# Tuning an antibody against a bacterial glutaredoxin

The target is a glutaredoxin family protein from a Gammaproteobacteria bacterium. Its binding site combines a helix bearing acidic side chains with a loop rich in aromatic ones.

Target sequence: MIEFKVYSRSGCHLCEDLLQQLYALQQTHDFSVTEVDVDLSPQLIRRYGSQVPVVTCGDEQICHYFLDQAAILNKLVV

Starting antibody Fv: VH: QVQLVQSGAEVKKPGASVKVSCKAFGYTFTVFLIHWVRQAPGQGLEWVGWIRHDDGITRYAQKFQGRVTMTRDTSISTAYMELSRLRSDDTAVYYCARMDDIDSVAFESWGQGTMVTVSS VL: DIQMTQSPSSVSASVGDRVTIACQASQYVTYSLNWYQQRPGKAPQLLIYKASNLQSGVPSRFSGSGSGTDFTLTINSLQPEDFATYYCQQAYVEVSTFGGGTKLEIK

In silico complex, binder last:
């Protein structure tokens, strides 16, 4: 099962909207989502703090700010 | 205090191209998206697309795919929108606007607009 | 693309009146809906963000409400400077869209 990580923070409306869309997509596609709060790590704040929400798959950044649904679905193609 | 300054008015013939610039002054933003919005005389606002400052990725409204190109020059804090194969119905004021931050997701800062007139 | 339908397309009203403007999205947009005011010859200005939040400097006679697909902008006790065109805009997905606009004219 493919895992997407979403780097986010509290009070981020873009993060809320992206996650809602990603979880809606999960209802019809098989993947897992791991939310990572960037404010729990100074290293994550430096790397992602100005870019949240950031969606990754493994080491690859898939999209940020807005969900790129086509890019997500492309990762699911066998 | 936040200012977007656009290039001056343009008059073009059908079939030509136009390139409009949008320079940002006095900013530290948490979100770096530049949107372009146009308005034909007497008409409503029409979203053209955005460019993301940090990586230059773009998204365009479907009706402009293949005719619009958005670029930026990060060294001078300037975004560009180029529209090719101009037609008379491309006559409009073209605005740039910035999304302020991840919390508001709204266009708080707008350029003054650039009038592009396409006439034979 | 998500289509935004504004109604009415125009309204005539008097100073002191209460006006309500509607905006309907073709798809669910949560509360990611913004309102702009545009005076003739000027760039649009942000009025309301996230459906109901007043932008700094906007008078309290303006209010917004709604979520999902149905949204309203209300202006209580109209003032002379409120006669302008109003636009809604969804910012939920990466392809943003505006409503067709509502022109508020003095009666």
């Amino acid at each position: 099962m493919i895992e997407f990580k979403v780097y986010s923070r509290s009070g981020c409306h873009l993060c809320e909207d992206l996650l809602q869309q990603l979880y809606a997509l999960q209802q019809t596609h098989d993947f897992s989502v791991t939310e990572v709060d960037v404010d729990l790590s100074p290293q994550l704040i430096r790397r992602y703090g100005s870019q949240v929400p950031v969606v990754t798959c493994g080491d690859e950044q898939i999209c940020h700010y807005f969900l790129d649904q086509a890019a997500i679905l492309n990762k699911l193609v066998v | 205090q936040v200012q977007l300054v656009q290039s001056g008015a343009e008059v073009k013939k059908p079939g030509a191209s136009v390139k409009v610039s949008c320079k940002a002054f006095g900013y530290t933003f948490t979100v770096f998206l530049i949107h372009w919005v146009r308005q034909a005389p007497g008409q409503g606002l029409e979203w053209v697309g955005w460019i993301r400052h940090d990586d230059g990725i773009t998204r365009y409204a479907q009706k402009f795919q293949g005719r619009v190109t958005m670029t930026r020059d990060t060294s001078i804090s300037t975004a560009y929108m180029e529209l090719s194969r101009l037609r008379s119905d491309d006559t409009a004021v073209y605005y740039c606007a910035r999304m302020d931050d991840i919390d508001s997701v709204a266009f708080e800062s707008w350029g003054q607009g650039t009038m592009v007139t396409v006439s034979s | 693309d998500i289509q935004m339908t504004q109604s009415p397309s125009s309204v005539s009203a008097s100073v002191g009146d209460r006006v309500t403007i509607a905006c309907q999205a073709s798809q669910y947009v949560t509360y990611s809906l913004n309102w702009y005011q545009q005076r003739p010859g000027k760039a649009p200005q942000l009025l309301i963000y996230k459906a109901s939040n007043l932008q700094s400097g906007v008078p309290s006679r303006f209010s917004g409400s709604g979520s999902g697909t149905d949204f309203t902008l209300t202006i209580n006790s109209l003032q002379p400077e409120d006669f302008a065109t109003y636009y809604c805009q969804q910012a939920y997905v990466e392809v943003s869209t505006f409503g067709g606009g509502t022109k508020l004219e003095i009666k």

Binder residues carry H: for the heavy chain or L: for the light chain, and numbering is sequential along each chain. Unprefixed residues, such as the histidine H13, belong to the target. The helix presents H13, L14, E16, D17, Q20 and Q21, while H64 leads into the loop holding Y65, F66 and D68.

All structures and binding changes here are computed predictions, not measurements. Each round applies one or more swaps to the current lead, the best design so far.

## Round 1: L:V93T

What happens when a CDR-L3 valine becomes threonine, similar in shape but polar?

Result: The swap is computed to be favorable and enters the current lead. Either side chain only grazes Q21 and F66. Elsewhere, L:Y31 gains a hydrogen bond to H13, while H:V31 loses contact with Y65 and H:W50 with F66. A hydroxyl may suit this peripheral spot, but the contacts offer no clear explanation.

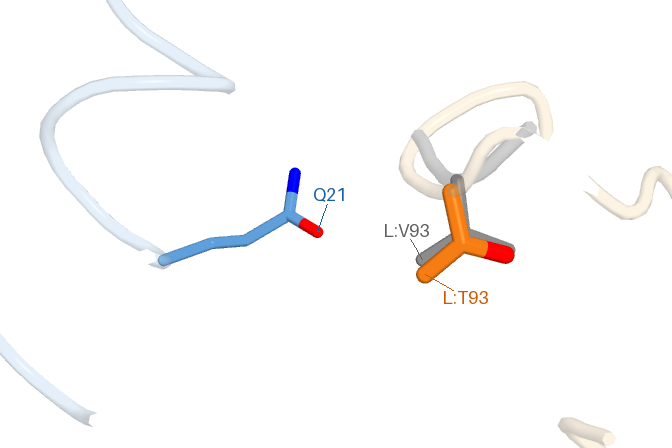
L:V93T beside Q21, with the old side chain gray, the new one orange and the target blue. In every panel, a dashed line is a polar contact in that particular model; a bond that most other predictions lack is treated as absent in the text.

## Round 2: L:Y31T + L:Y92Q

How does the design fare with smaller polar residues replacing tyrosines in CDR-L1 and CDR-L3?

Result: Predicted binding is far weaker, so the lead stands. In the lead, L:Y31 hydrogen-bonds to H13 and E16, and L:Y92 lies against D17 and Q21. The variant cannot be placed reliably on the target. Losing ring surface along the helix is a plausible cause, though this round cannot separate the swaps.

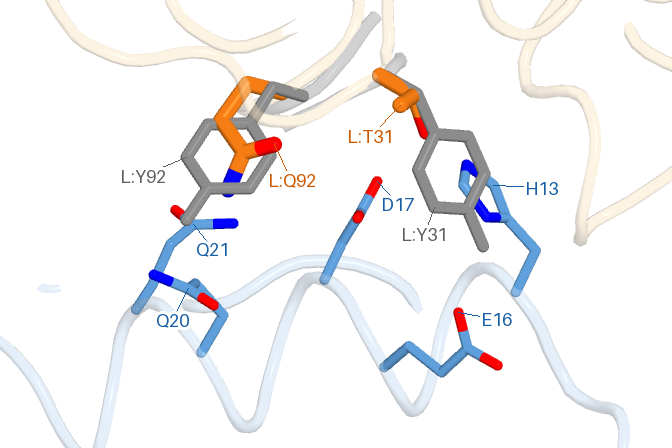
L:Y31T + L:Y92Q overlaid on the lead's pose, near H13, E16, D17, Q20 and Q21.

## Round 3: L:E94H

What if a CDR-L3 glutamate becomes histidine?

Result: The variant ranks far worse and is dropped. L:E94 rests on F66 but also sits near the like-charged D68, so removing its charge might look helpful. Yet histidine leaves the binding arrangement uncertain. The glutamate's fit may matter more than the apparent repulsion.

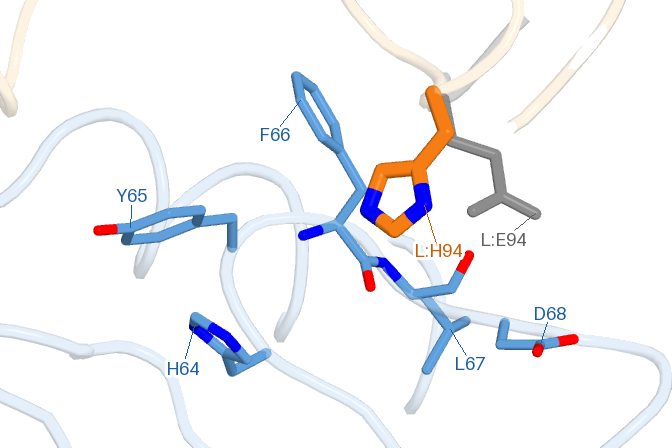
L:E94H overlaid on the lead's pose, beside the target stretch from H64 to D68.

## Round 4: H:L33Y

Which does CDR-H1 prefer here, leucine or tyrosine?

Result: Tyrosine comes out far behind in the prediction, and leucine stays. H:L33 makes a hydrophobic contact with F66, whereas the variant has no dependable placement. The larger, more rigid ring may not fit against the aromatic loop.

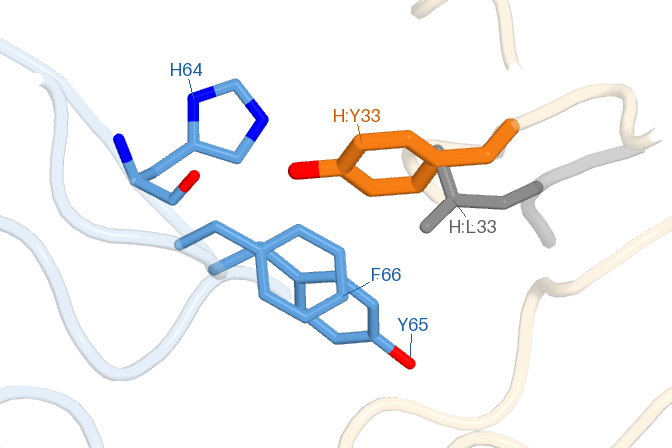
H:L33Y with H64, Y65 and F66.

## Round 5: H:R52D

What does reversing a charge in CDR-H2 do?

Result: The variant is expected to be a much weaker binder and is set aside. H:R52 hydrogen-bonds to both the side chain and backbone of H64 and lies against H64 and Y65. The variant's contacts are uncertain, but a short acid probably cannot replace arginine's reach or its hydrogen-bond donors.

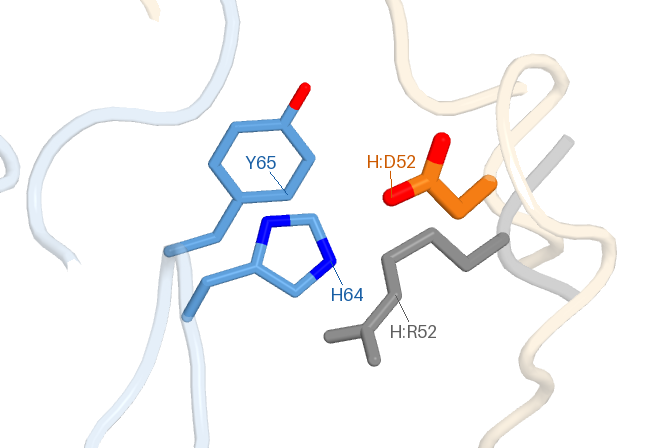
H:R52D with H64 and Y65.

## Round 6: H:R59Y

How does tyrosine compare with another CDR-H2 arginine?

Result: It ranks far worse, leaving the lead unchanged. H:R59 forms a salt bridge with D68, which neutral tyrosine cannot do. That loss may be why no convincing complex emerges.

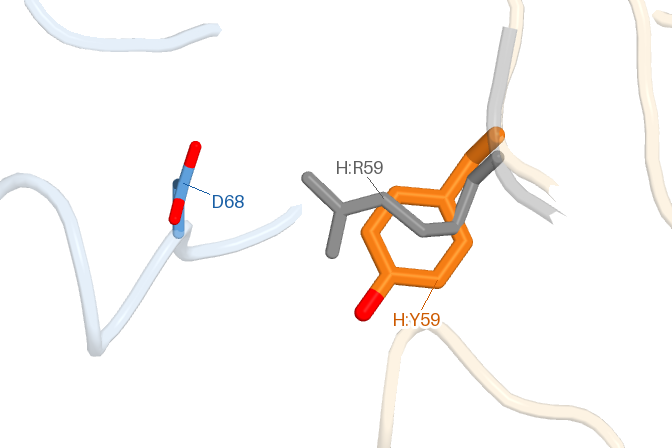
H:R59Y overlaid on the lead's pose, next to D68.

## Round 7: L:T30S

What comes of trimming a methyl group from a CDR-L1 threonine?

Result: Predicted binding is about the same, and the lead keeps threonine. L:T30 hydrogen-bonds to D17 and rests against Q20, while serine only brushes both. L:Y92 gains a hydrogen bond to Q20, which may offset the loss.

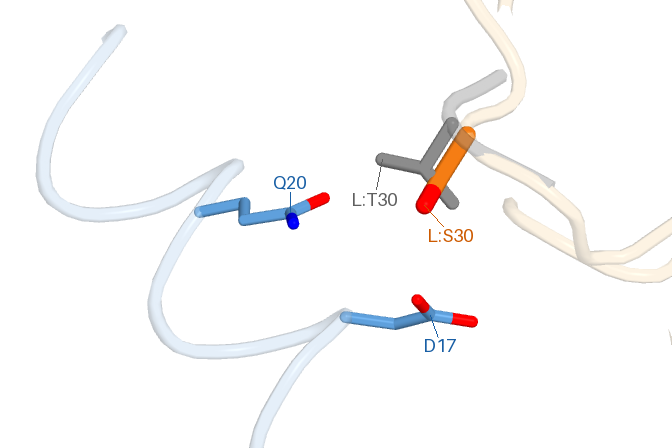
L:T30S with D17 and Q20.

## Round 8: H:R52F

What if an aromatic ring takes the place of this CDR-H2 arginine?

Result: The swap is computed to be strongly unfavorable and is discarded. The variant's position on the target is unresolved. Phenylalanine has bulk but cannot make arginine's hydrogen bonds to H64, suggesting that size alone is insufficient.

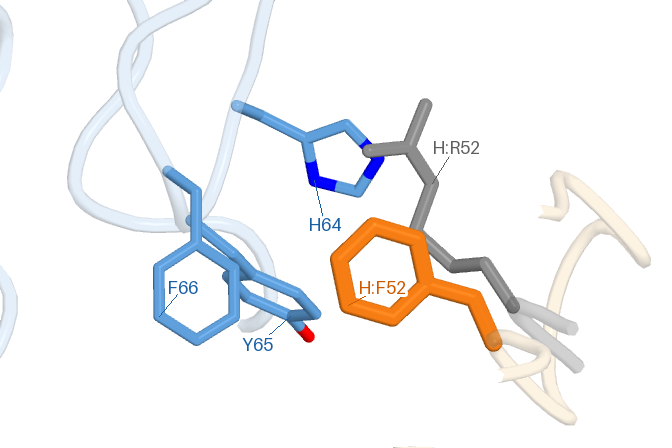
H:R52F with H64, Y65 and F66.

## Round 9: H:D55G

How does CDR-H2 respond when an aspartate becomes glycine?

Result: Predicted binding is much weaker, so aspartate stays. H:D55 only skims H64, yet the glycine variant cannot be placed with confidence. Direct contacts do not explain this. The aspartate may help shape the loop carrying H:R52, and glycine may loosen it.

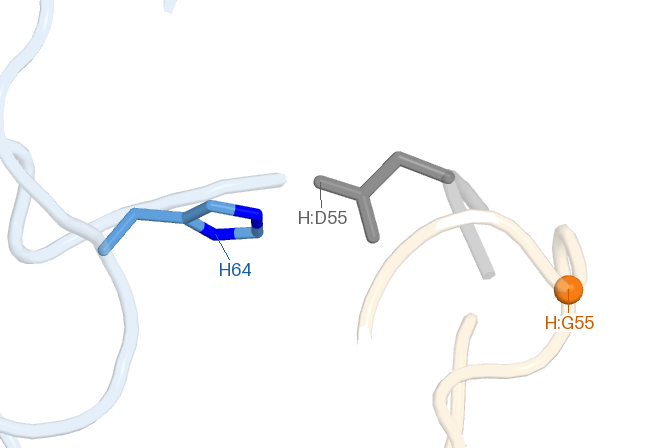
H:D55G overlaid on the lead's pose, near H64.

## Round 10: L:Y92N

What happens when the CDR-L3 tyrosine alone changes, this time to asparagine?

Result: The variant comes out far behind in the prediction and is not kept. L:Y92 covers D17 and Q21, and its backbone hydrogen-bonds to Q21. Asparagine could in principle keep that bond, but no reliable arrangement appears. Together with round 2, this suggests that the ring's packing matters.

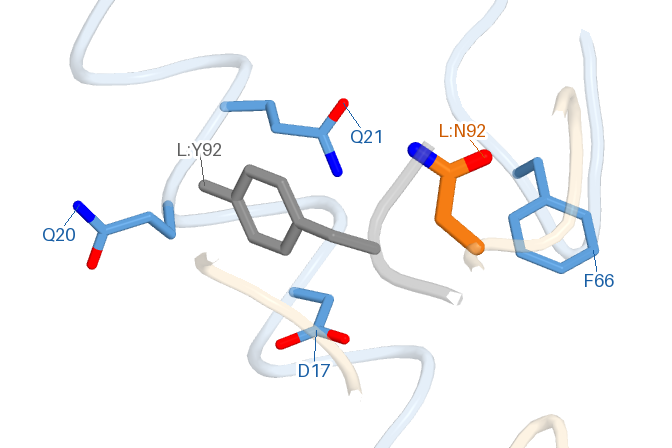
L:Y92N overlaid on the lead's pose, with D17, Q20, Q21 and F66.

## Round 11: H:D103T + L:T30Q

What is the effect of pairing threonine in CDR-H3 with glutamine in CDR-L1?

Result: The pair ranks far worse, and neither swap is retained. In the lead, H:D103 lightly touches G11, C12 and H13, while L:T30 bonds to D17 and contacts Q20. The variant yields no trustworthy contacts, and either swap or both could be responsible.

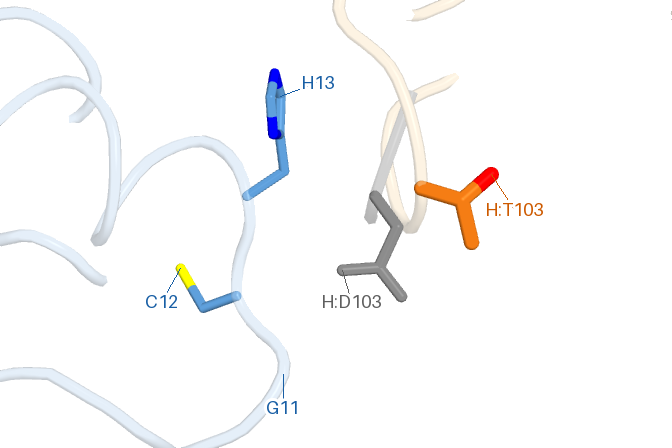
H:D103T overlaid on the lead's pose, beside G11, C12 and H13.

## Round 12: H:F32G + L:Y28N

What if aromatic residues in CDR-H1 and CDR-L1 give way to glycine and asparagine?

Result: Predicted binding is far stronger, and this variant becomes the current lead. H:F32 has no consistent target contact, but H:G32 hydrogen-bonds to Y65 through its backbone. L:N28, like the tyrosine before it, only grazes Q20.

Elsewhere, H:L33 gains contact with Y65, H:W50 with F66, and H:D54 bonds to Q51, while L:Y31 lets go of H13 and E16. Glycine may let the heavy chain settle against the aromatic loop, although neither swap is tested alone.

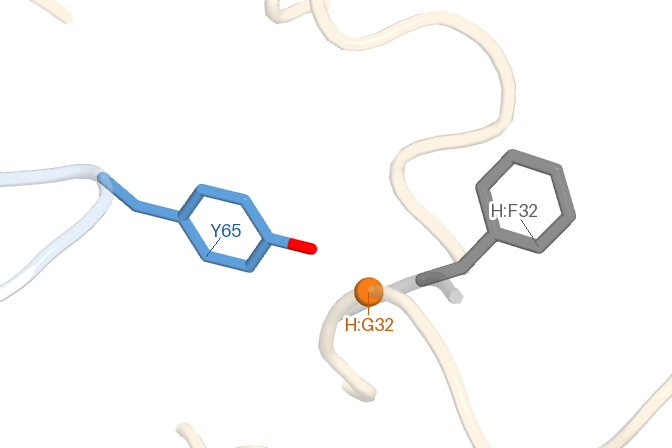
H:F32G beside Y65.

## Round 13: H:D54H

How does histidine fare in place of this CDR-H2 aspartate?

Result: It is computed to be unfavorable, so the lead holds. H:D54 hydrogen-bonds to Q51 and H64, whereas histidine merely leans on H64. H:W50 also loses F66. H:D103 gains contacts with C12, H13 and the L14 backbone, apparently too little to compensate.

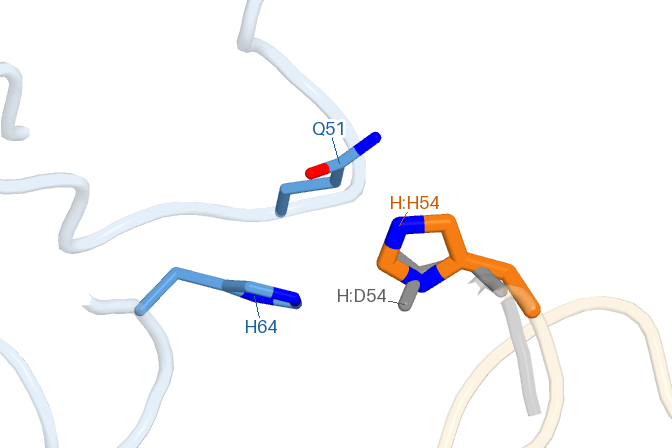
H:D54H with Q51 and H64.

## Round 14: H:R52A

What does shortening this CDR-H2 arginine to alanine do in the current lead?

Result: The variant is expected to be a far weaker binder, and arginine remains. A methyl group cannot reproduce the bonds to H64 or arginine's long contact surface, and the complex becomes uncertain. Acidic, aromatic and small replacements all rank far worse, pointing to a need for both reach and hydrogen bonding.

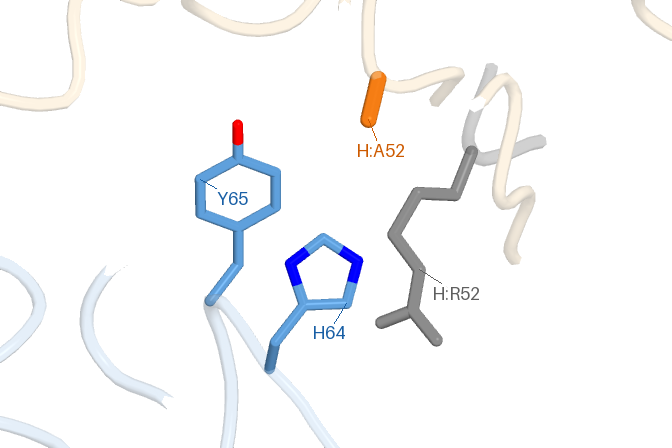
H:R52A with H64 and Y65.

## Round 15: L:T30R

What happens when the CDR-L1 threonine becomes arginine?

Result: Arginine comes out ahead in the prediction and joins the lead. Where threonine hydrogen-bonds to D17, L:R30 forms salt bridges with E16 and D17 and lies along E16 and Q20. A long, positive side chain likely complements this acidic patch. H:D103 also gains contacts with C12, H13 and the L14 backbone, but round 13 shows that these alone do not ensure a gain.

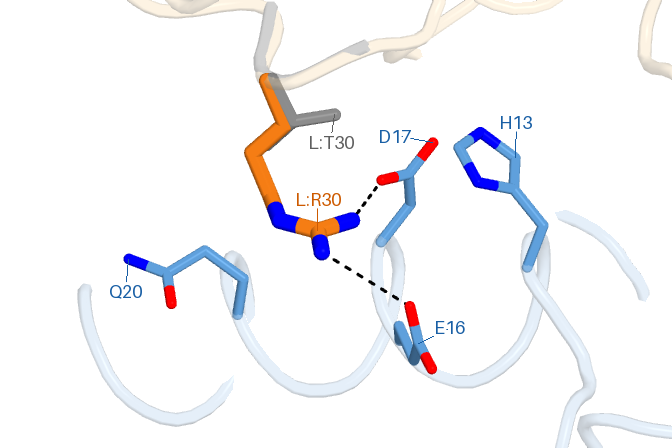
L:T30R with H13, E16, D17 and Q20.

## The resulting design

The best design carries L:V93T + H:F32G + L:Y28N + L:T30R. It ranks far better than the start, and its interface is predicted with confidence.

Final sequence: VH: QVQLVQSGAEVKKPGASVKVSCKAFGYTFTVGLIHWVRQAPGQGLEWVGWIRHDDGITRYAQKFQGRVTMTRDTSISTAYMELSRLRSDDTAVYYCARMDDIDSVAFESWGQGTMVTVSS VL: DIQMTQSPSSVSASVGDRVTIACQASQNVRYSLNWYQQRPGKAPQLLIYKASNLQSGVPSRFSGSGSGTDFTLTINSLQPEDFATYYCQQAYTEVSTFGGGTKLEIK

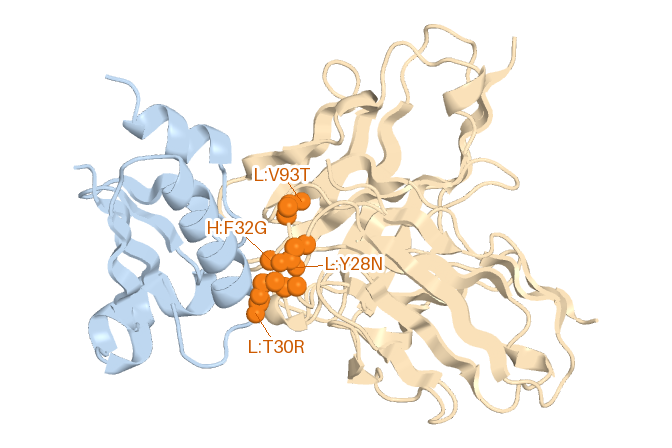
The whole final complex, with the target pale blue, the binder pale orange and side chains that differ from the start as orange spheres.

## What this target wants

Around the aromatic loop, the predictions favor arginine at H:52 to bond with H64, arginine at H:59 to pair with D68, and aspartate at H:54 for Q51 and H64. Against F66 they prefer leucine at H:33 and glutamate at L:94. Glycine at H:32, whose backbone meets Y65, is favored in combination with asparagine at L:28.

Along the helix, they favor a long positive side chain at L:30 for E16 and D17, tyrosine at L:92 over D17 and Q21, and threonine at L:93. H:I102, H:D103, H:V105, L:S32 and L:K50 surround H13 and L14, though none is tested alone.

The predictions argue against replacing either CDR-H2 arginine, putting a bulky ring at H:33 or shrinking L:92. They also caution against judging by contacts alone: H:D55 looks dispensable and L:E94 looks mismatched, yet the swap tried at each ranks far worse.